# Substitutions in a minibinder against a Streptomyces acyl carrier protein

The target is an acyl carrier protein from Streptomyces: MTNHPHGQSPVAEGDVVAHLGRLLAEMLELEPELIDPDLPLSAYGIDSMTSTRLTEVLERRYEVSLRPGLLFDRPSIAEVAQEVMALLAPAPGTAAG

The starting minibinder is: SSAVERFIRRLRRQHRRALQAALRLFQRVESSASSGSERARLRAFFSEQMEQLGEYLRRLIEKILERAERRR

Folding the sequences together gives this model.
Amino acid sequence: MTNHPHGQSPVAEGDVVAHLGRLLAEMLELEPELIDPDLPLSAYGIDSMTSTRLTEVLERRYEVSLRPGLLFDRPSIAEVAQEVMALLAPAPGTAAG
Amino acid sequence: SSAVERFIRRLRRQHRRALQAALRLFQRVESSASSGSERARLRAFFSEQMEQLGEYLRRLIEKILERAERRR
């Protein structure tokens, strides 16, 4: 969590997935192994406060602006991570590394 | 009041325990799924049921708070 991107190591989708899973498990007080990246977030019964906090953490951590209705579309963790990656996609170079 | 807050906290804990039990069961059922489409269908069904459970809990808490407000 404290290991922020420095622009030298692009963010990998798998890292976003893992980060979201840990956050969700912590916020919901669930065993981490119960978090399934392909299960819609709505399956965990997240409320508006949890949704807001998840959004805030992601926006701060990855310096992106998530659309306000993203979590209302009942995305999975993987789908949220894909949205973050789409917002991080730089024009120059590849996502290598 | 603190009594109301304690009861709500207990309800949240019970919901969390039910959610964990349901997630463990879902993982077992999902592991026996024979195709990606069957897995997706099971996830959609499970998600719907758990969302309804969470919504029920939210409404119950609202009614508890409403009644506590009236007792003043």

All structures and binding effects described here are computed, not measured.

## R16S and F46E

This pair is predicted to weaken affinity greatly. In the starting baseline, binder R16 forms a salt bridge with target E29, and binder F46 rests against target L39. Serine cannot keep the bridge, and glutamate brings negative charge to a nonpolar contact. Either could be responsible, since the design has no reliable pose to inspect.

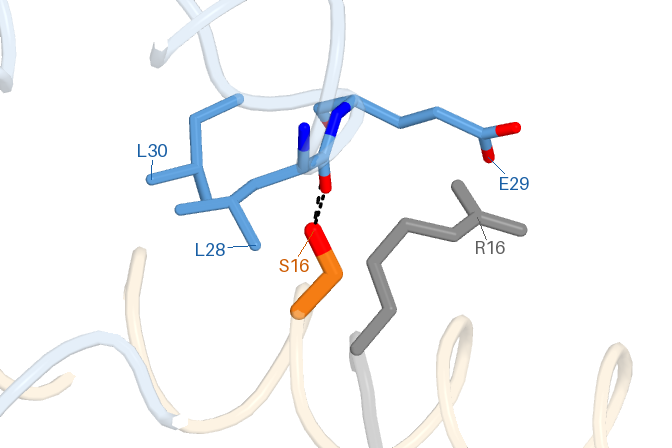
R16S near target L28, E29 and L30, with the old side chain gray, the new one orange and target residues blue. Throughout, dashed lines are the polar contacts of just the one model drawn; the text goes by what most predictions agree on, which may be fewer bonds.

## L19E, Q20I and R24M

With these substitutions in place, the binder is expected to bind far worse. Baseline L19 lies against target L30 and Y44, while binder Q20 and R24 engage the backbone and carboxylate of target E31, respectively. The new complex is uncertain, but it probably puts charge into a hydrophobic patch while losing both polar links.

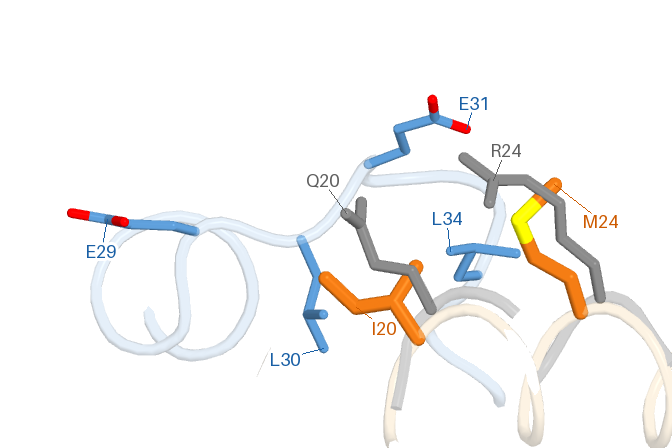
Q20I and R24M, overlaid on the baseline pose, near target L30, E31 and L34.

## L23F and Q27E

These substitutions are roughly neutral for predicted affinity and are not kept. Binder L23 touches target L30, L34 and Y44, whereas F23 meets L34 and L39 in a shifted pose. Binder E27 loses glutamine's contacts with target L34 and the E33 backbone. New contacts from binder H15 to target A43 and Y44 may help offset the losses.

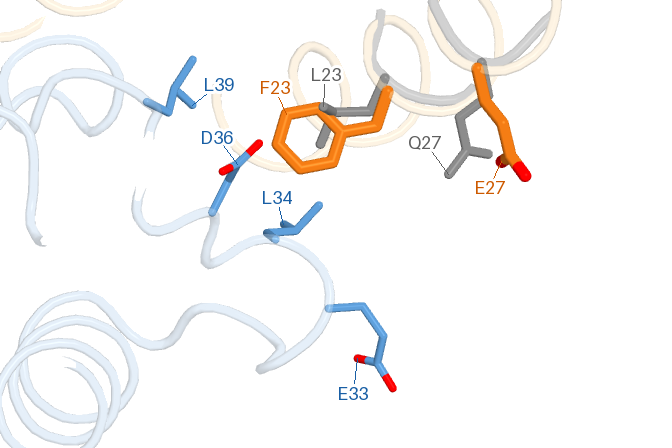
L23F and Q27E near target E33, L34 and L39, with the old binder overlaid on the new pose.

## Q20N and S47M

Put simply, this pair is predicted to make the binder stick much less tightly. Asparagine may be too short to reach target L30, L34 and E31 as glutamine does, and methionine may crowd target P40, where the small serine fits. Without a dependable pose, both ideas remain tentative.

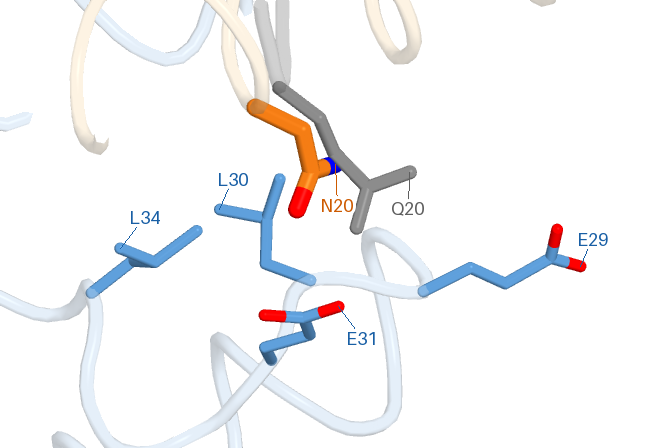
Q20N near target L30, E31 and L34.

## Q20M and R43A

Modelled binding is looser than the baseline's. Binder M20 still touches target L30 and L34 but lacks the hydrogen bond to the E31 backbone. Binder R43 pairs with target D36 and lies against D38 and L39, whereas alanine only grazes L39. The lost polar links plausibly explain the decline.

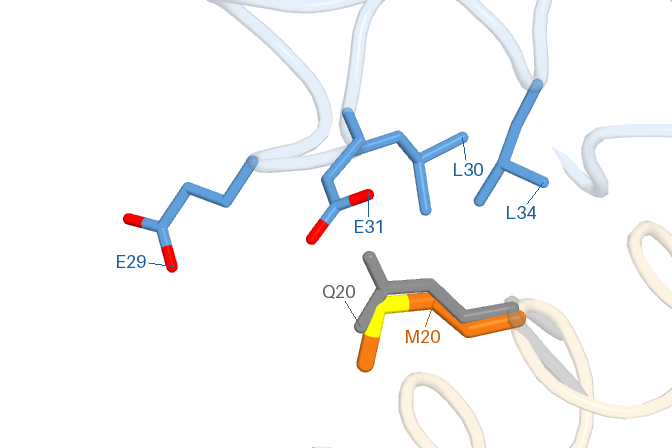
Q20M beside target L30, E31 and L34.

## F26L, R43F and M50A

Together these sharply weaken predicted affinity and leave the pose unresolved. Baseline F26 only brushes target L39, so the likelier costs lie elsewhere: phenylalanine cannot replace arginine's salt bridge to target D36, and alanine probably falls short of target A43, which methionine reaches.

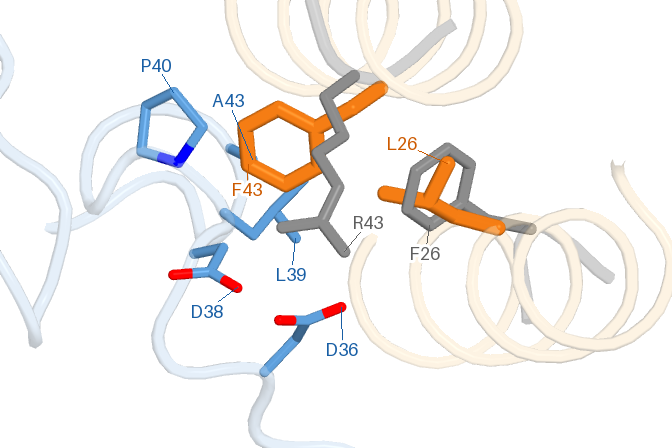
R43F and F26L, overlaid on the baseline pose, near target D36, D38 and L39.

## E30H and R58H

With both histidines in place, the binder is expected to bind better, and this design becomes the baseline. Binder E30 sits close to the like charge of target D36; H30 makes no lasting contact but presumably relieves the repulsion. Binder H58 hydrogen-bonds to the backbone of target G45, where R58 has no stable partner. Either change could supply the gain.

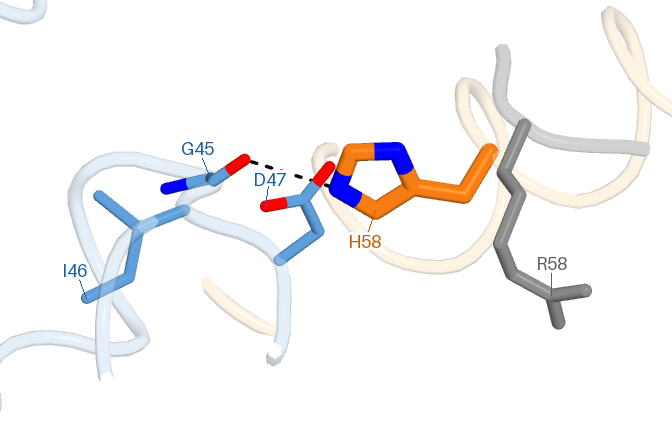
R58H near target G45, I46 and D47.

## L19E and S47D

These substitutions greatly reduce predicted affinity, and no reliable pose emerges. Acids replace the leucine facing target L30 and Y44 and the serine facing target P40. Burying charge is costly, and the acidic target probably repels it as well.

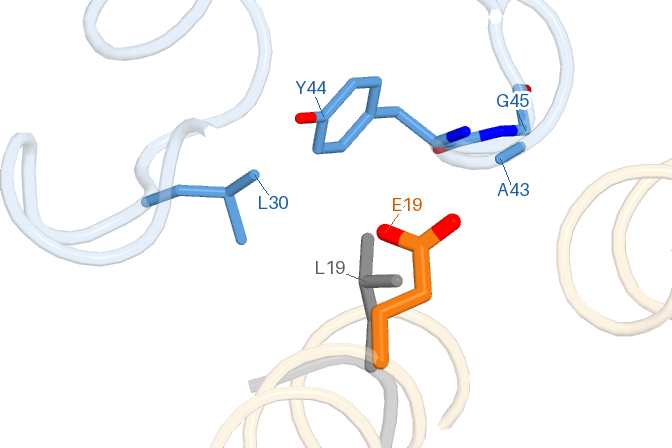
L19E, overlaid on the baseline pose, near target L30 and Y44.

## L23M and F26R

In short, the modelled binder sticks far less tightly. Baseline L23 nestles against target L34 and Y44, while binder F26 skims target D36. Arginine might seem a natural partner for that aspartate, but no trustworthy pose supports the pairing. Losing the ring, or leucine's branched shape, may spoil the fit.

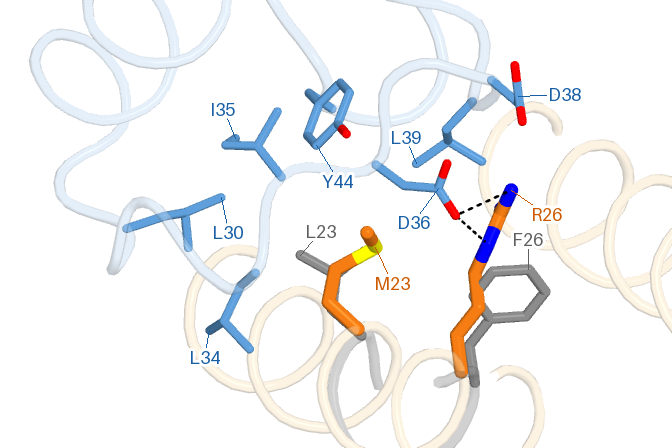
L23M and F26R near target L34, D36, L39 and Y44.

## Q20I and I61V

This design is predicted to bind much more loosely than the baseline, with no settled pose. Binder Q20 lies along target L30 and L34, and isoleucine, which branches near the backbone, may fit poorly there. Binder I61 has no persistent target contact, so any effect of valine is probably indirect.

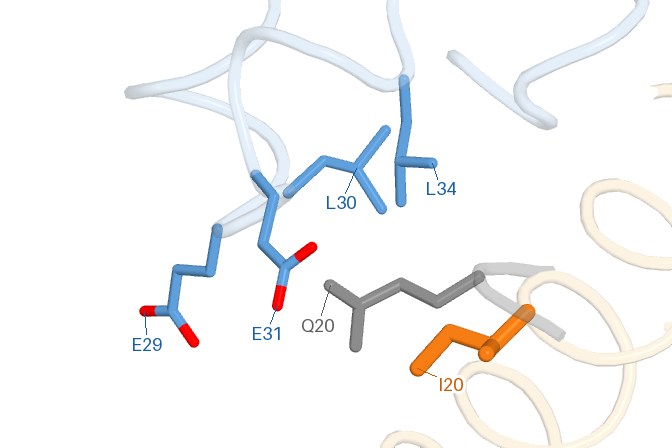
Q20I, overlaid on the baseline pose, near target L30 and L34.

## F26Y and R39K

This pair improves predicted affinity and joins the histidines in the baseline. Where binder F26 only skims target D36, Y26 settles against target L39. Neither arginine nor lysine at binder position 39 holds a target contact. Better aromatic packing is therefore the likelier cause, although the substitutions are not tested separately.

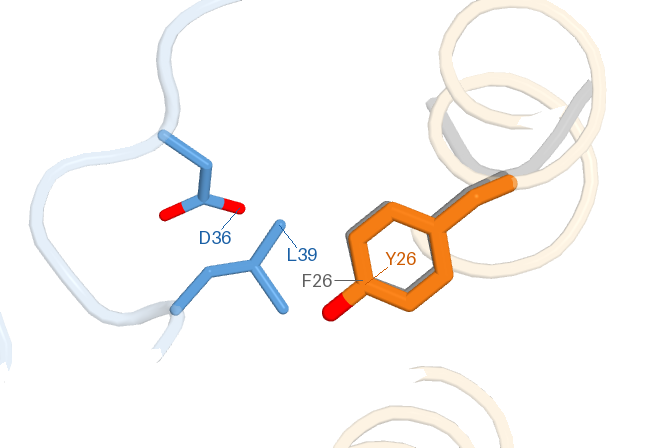
F26Y beside target D36 and L39.

## L19M and Q20E

With these in place, the binder is expected to bind worse. Binder M19 retains target L30 and Y44, and binder E20 retains target L30 and L34, so the contacts do not explain the decline. Repulsion between the new glutamate and target E29 or E31 is one possibility.

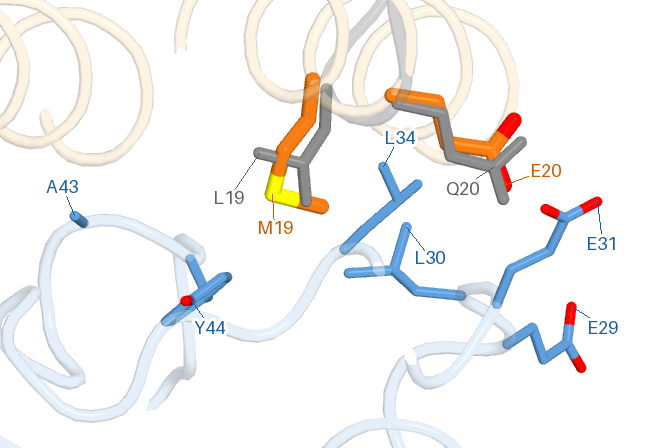
Q20E and L19M near target L30, E31, L34 and Y44.

## F46I and E51W

These substitutions reduce computed affinity steeply. Isoleucine loses phenylalanine's contact with target L39. Tryptophan still touches target S42 but gives up glutamate's hydrogen bond to it and the salt bridge to target R74. New links from binder Y26 to target D36 and binder E48 to target R74 apparently cannot compensate.

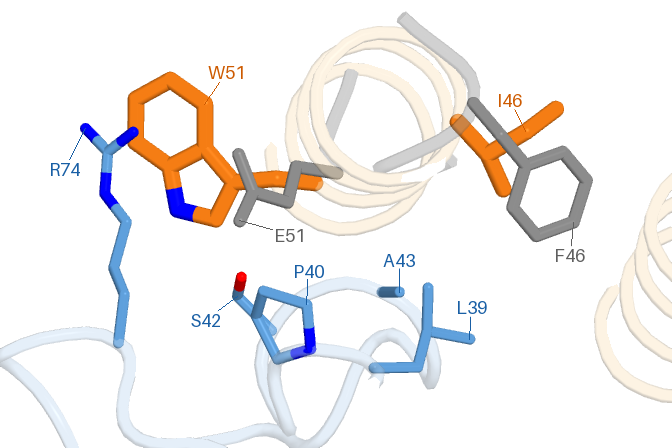
E51W and F46I near target L39, S42 and R74.

## L19Y and L23F

Put simply, the binder is predicted to stick about as before, so the baseline stands. Binder Y19 keeps target L30 and Y44 and adds packing and a backbone hydrogen bond at L34. Binder F23 keeps target L34 but trades Y44 for D36 and L39. Meanwhile, binder Q20, R24 and Q27 lose their links to target L30, E31 and E33, respectively, which may cancel the gains.

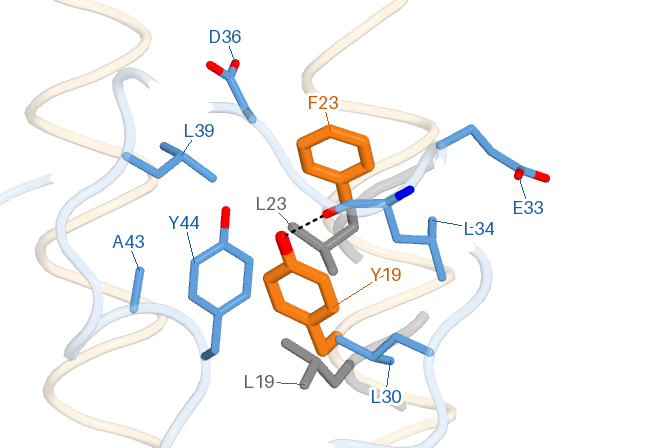
L19Y and L23F near target L30, L34, L39 and Y44.

## Q20M, Q27N and F46M

Predicted binding is far looser than the baseline's. Binder M20 preserves contact with target L30 and L34, but the shorter N27 loses the hydrogen bond to the target E33 backbone and scarcely reaches L34. Binder M46 lets go of target L39. These losses seem to outweigh a new hydrogen bond from binder Y26 to target D36.

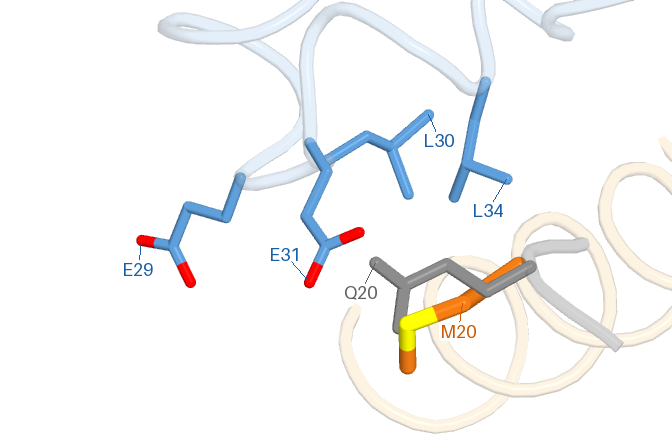
Q20M near target E29, L30, E31 and L34.

## S31A, S32A and M50L

These improve predicted affinity and are carried forward. Binder L50 touches target A43 just as methionine does, and binder positions 31 and 32 have no steady target contact before or after. Elsewhere, binder Y26 gains packing against target D36, while binder F46 loses target L39. The contacts offer no clear explanation, though alanine may stabilize the first helix better than serine.

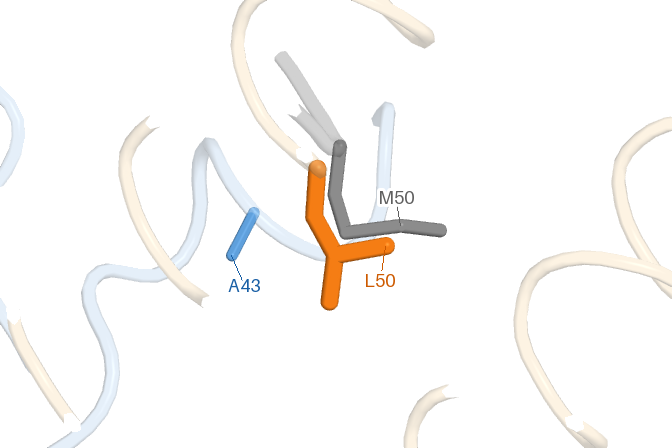
M50L beside target A43.

## What the target wants from a binder

The best design combines F26Y, E30H, S31A, S32A, R39K, M50L and R58H, and is predicted to bind far better than the start, with a confidently modelled interface: SSAVERFIRRLRRQHRRALQAALRLYQRVHAAASSGSEKARLRAFFSEQLEQLGEYLHRLIEKILERAERRR

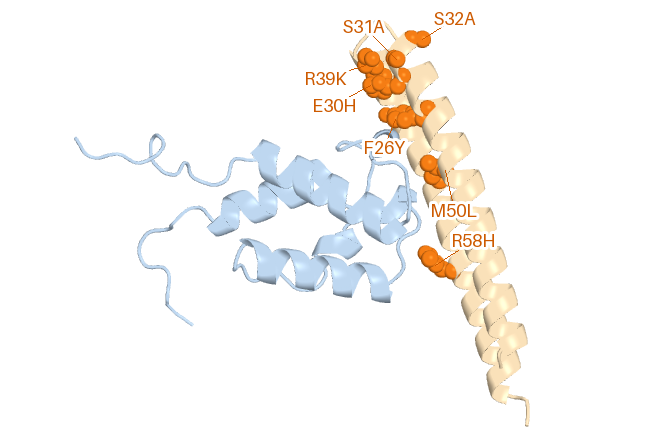
The final complex, with the target pale blue, the binder pale orange and side chains that differ from the start as orange spheres.

Because every design changes several residues, preferences at single positions are inferences. The predictions favor a hydrophobic center: binder L19 and L23 against target L30, L34 and Y44, binder Y26 against target L39 with a hydrogen bond to D36, and binder L50 against target A43. Aromatic rings at binder positions 19 and 23 are tolerated without net gain.

Around this center, they favor complementary charges. Binder R12, R16 and R24 pair with target D47, E29 and E31, while binder E51 and E55 pair with target R74. Binder Q27 and H58 supply hydrogen bonds to the target backbone, and the small binder S47 fits against target P40.

The predictions disfavor acids at binder positions 19, 20 and 47, and probably at 30. Every design replacing binder Q20, R43 or F46 also fares worse, so these are best retained, even though F46 no longer contacts the target steadily in the final model.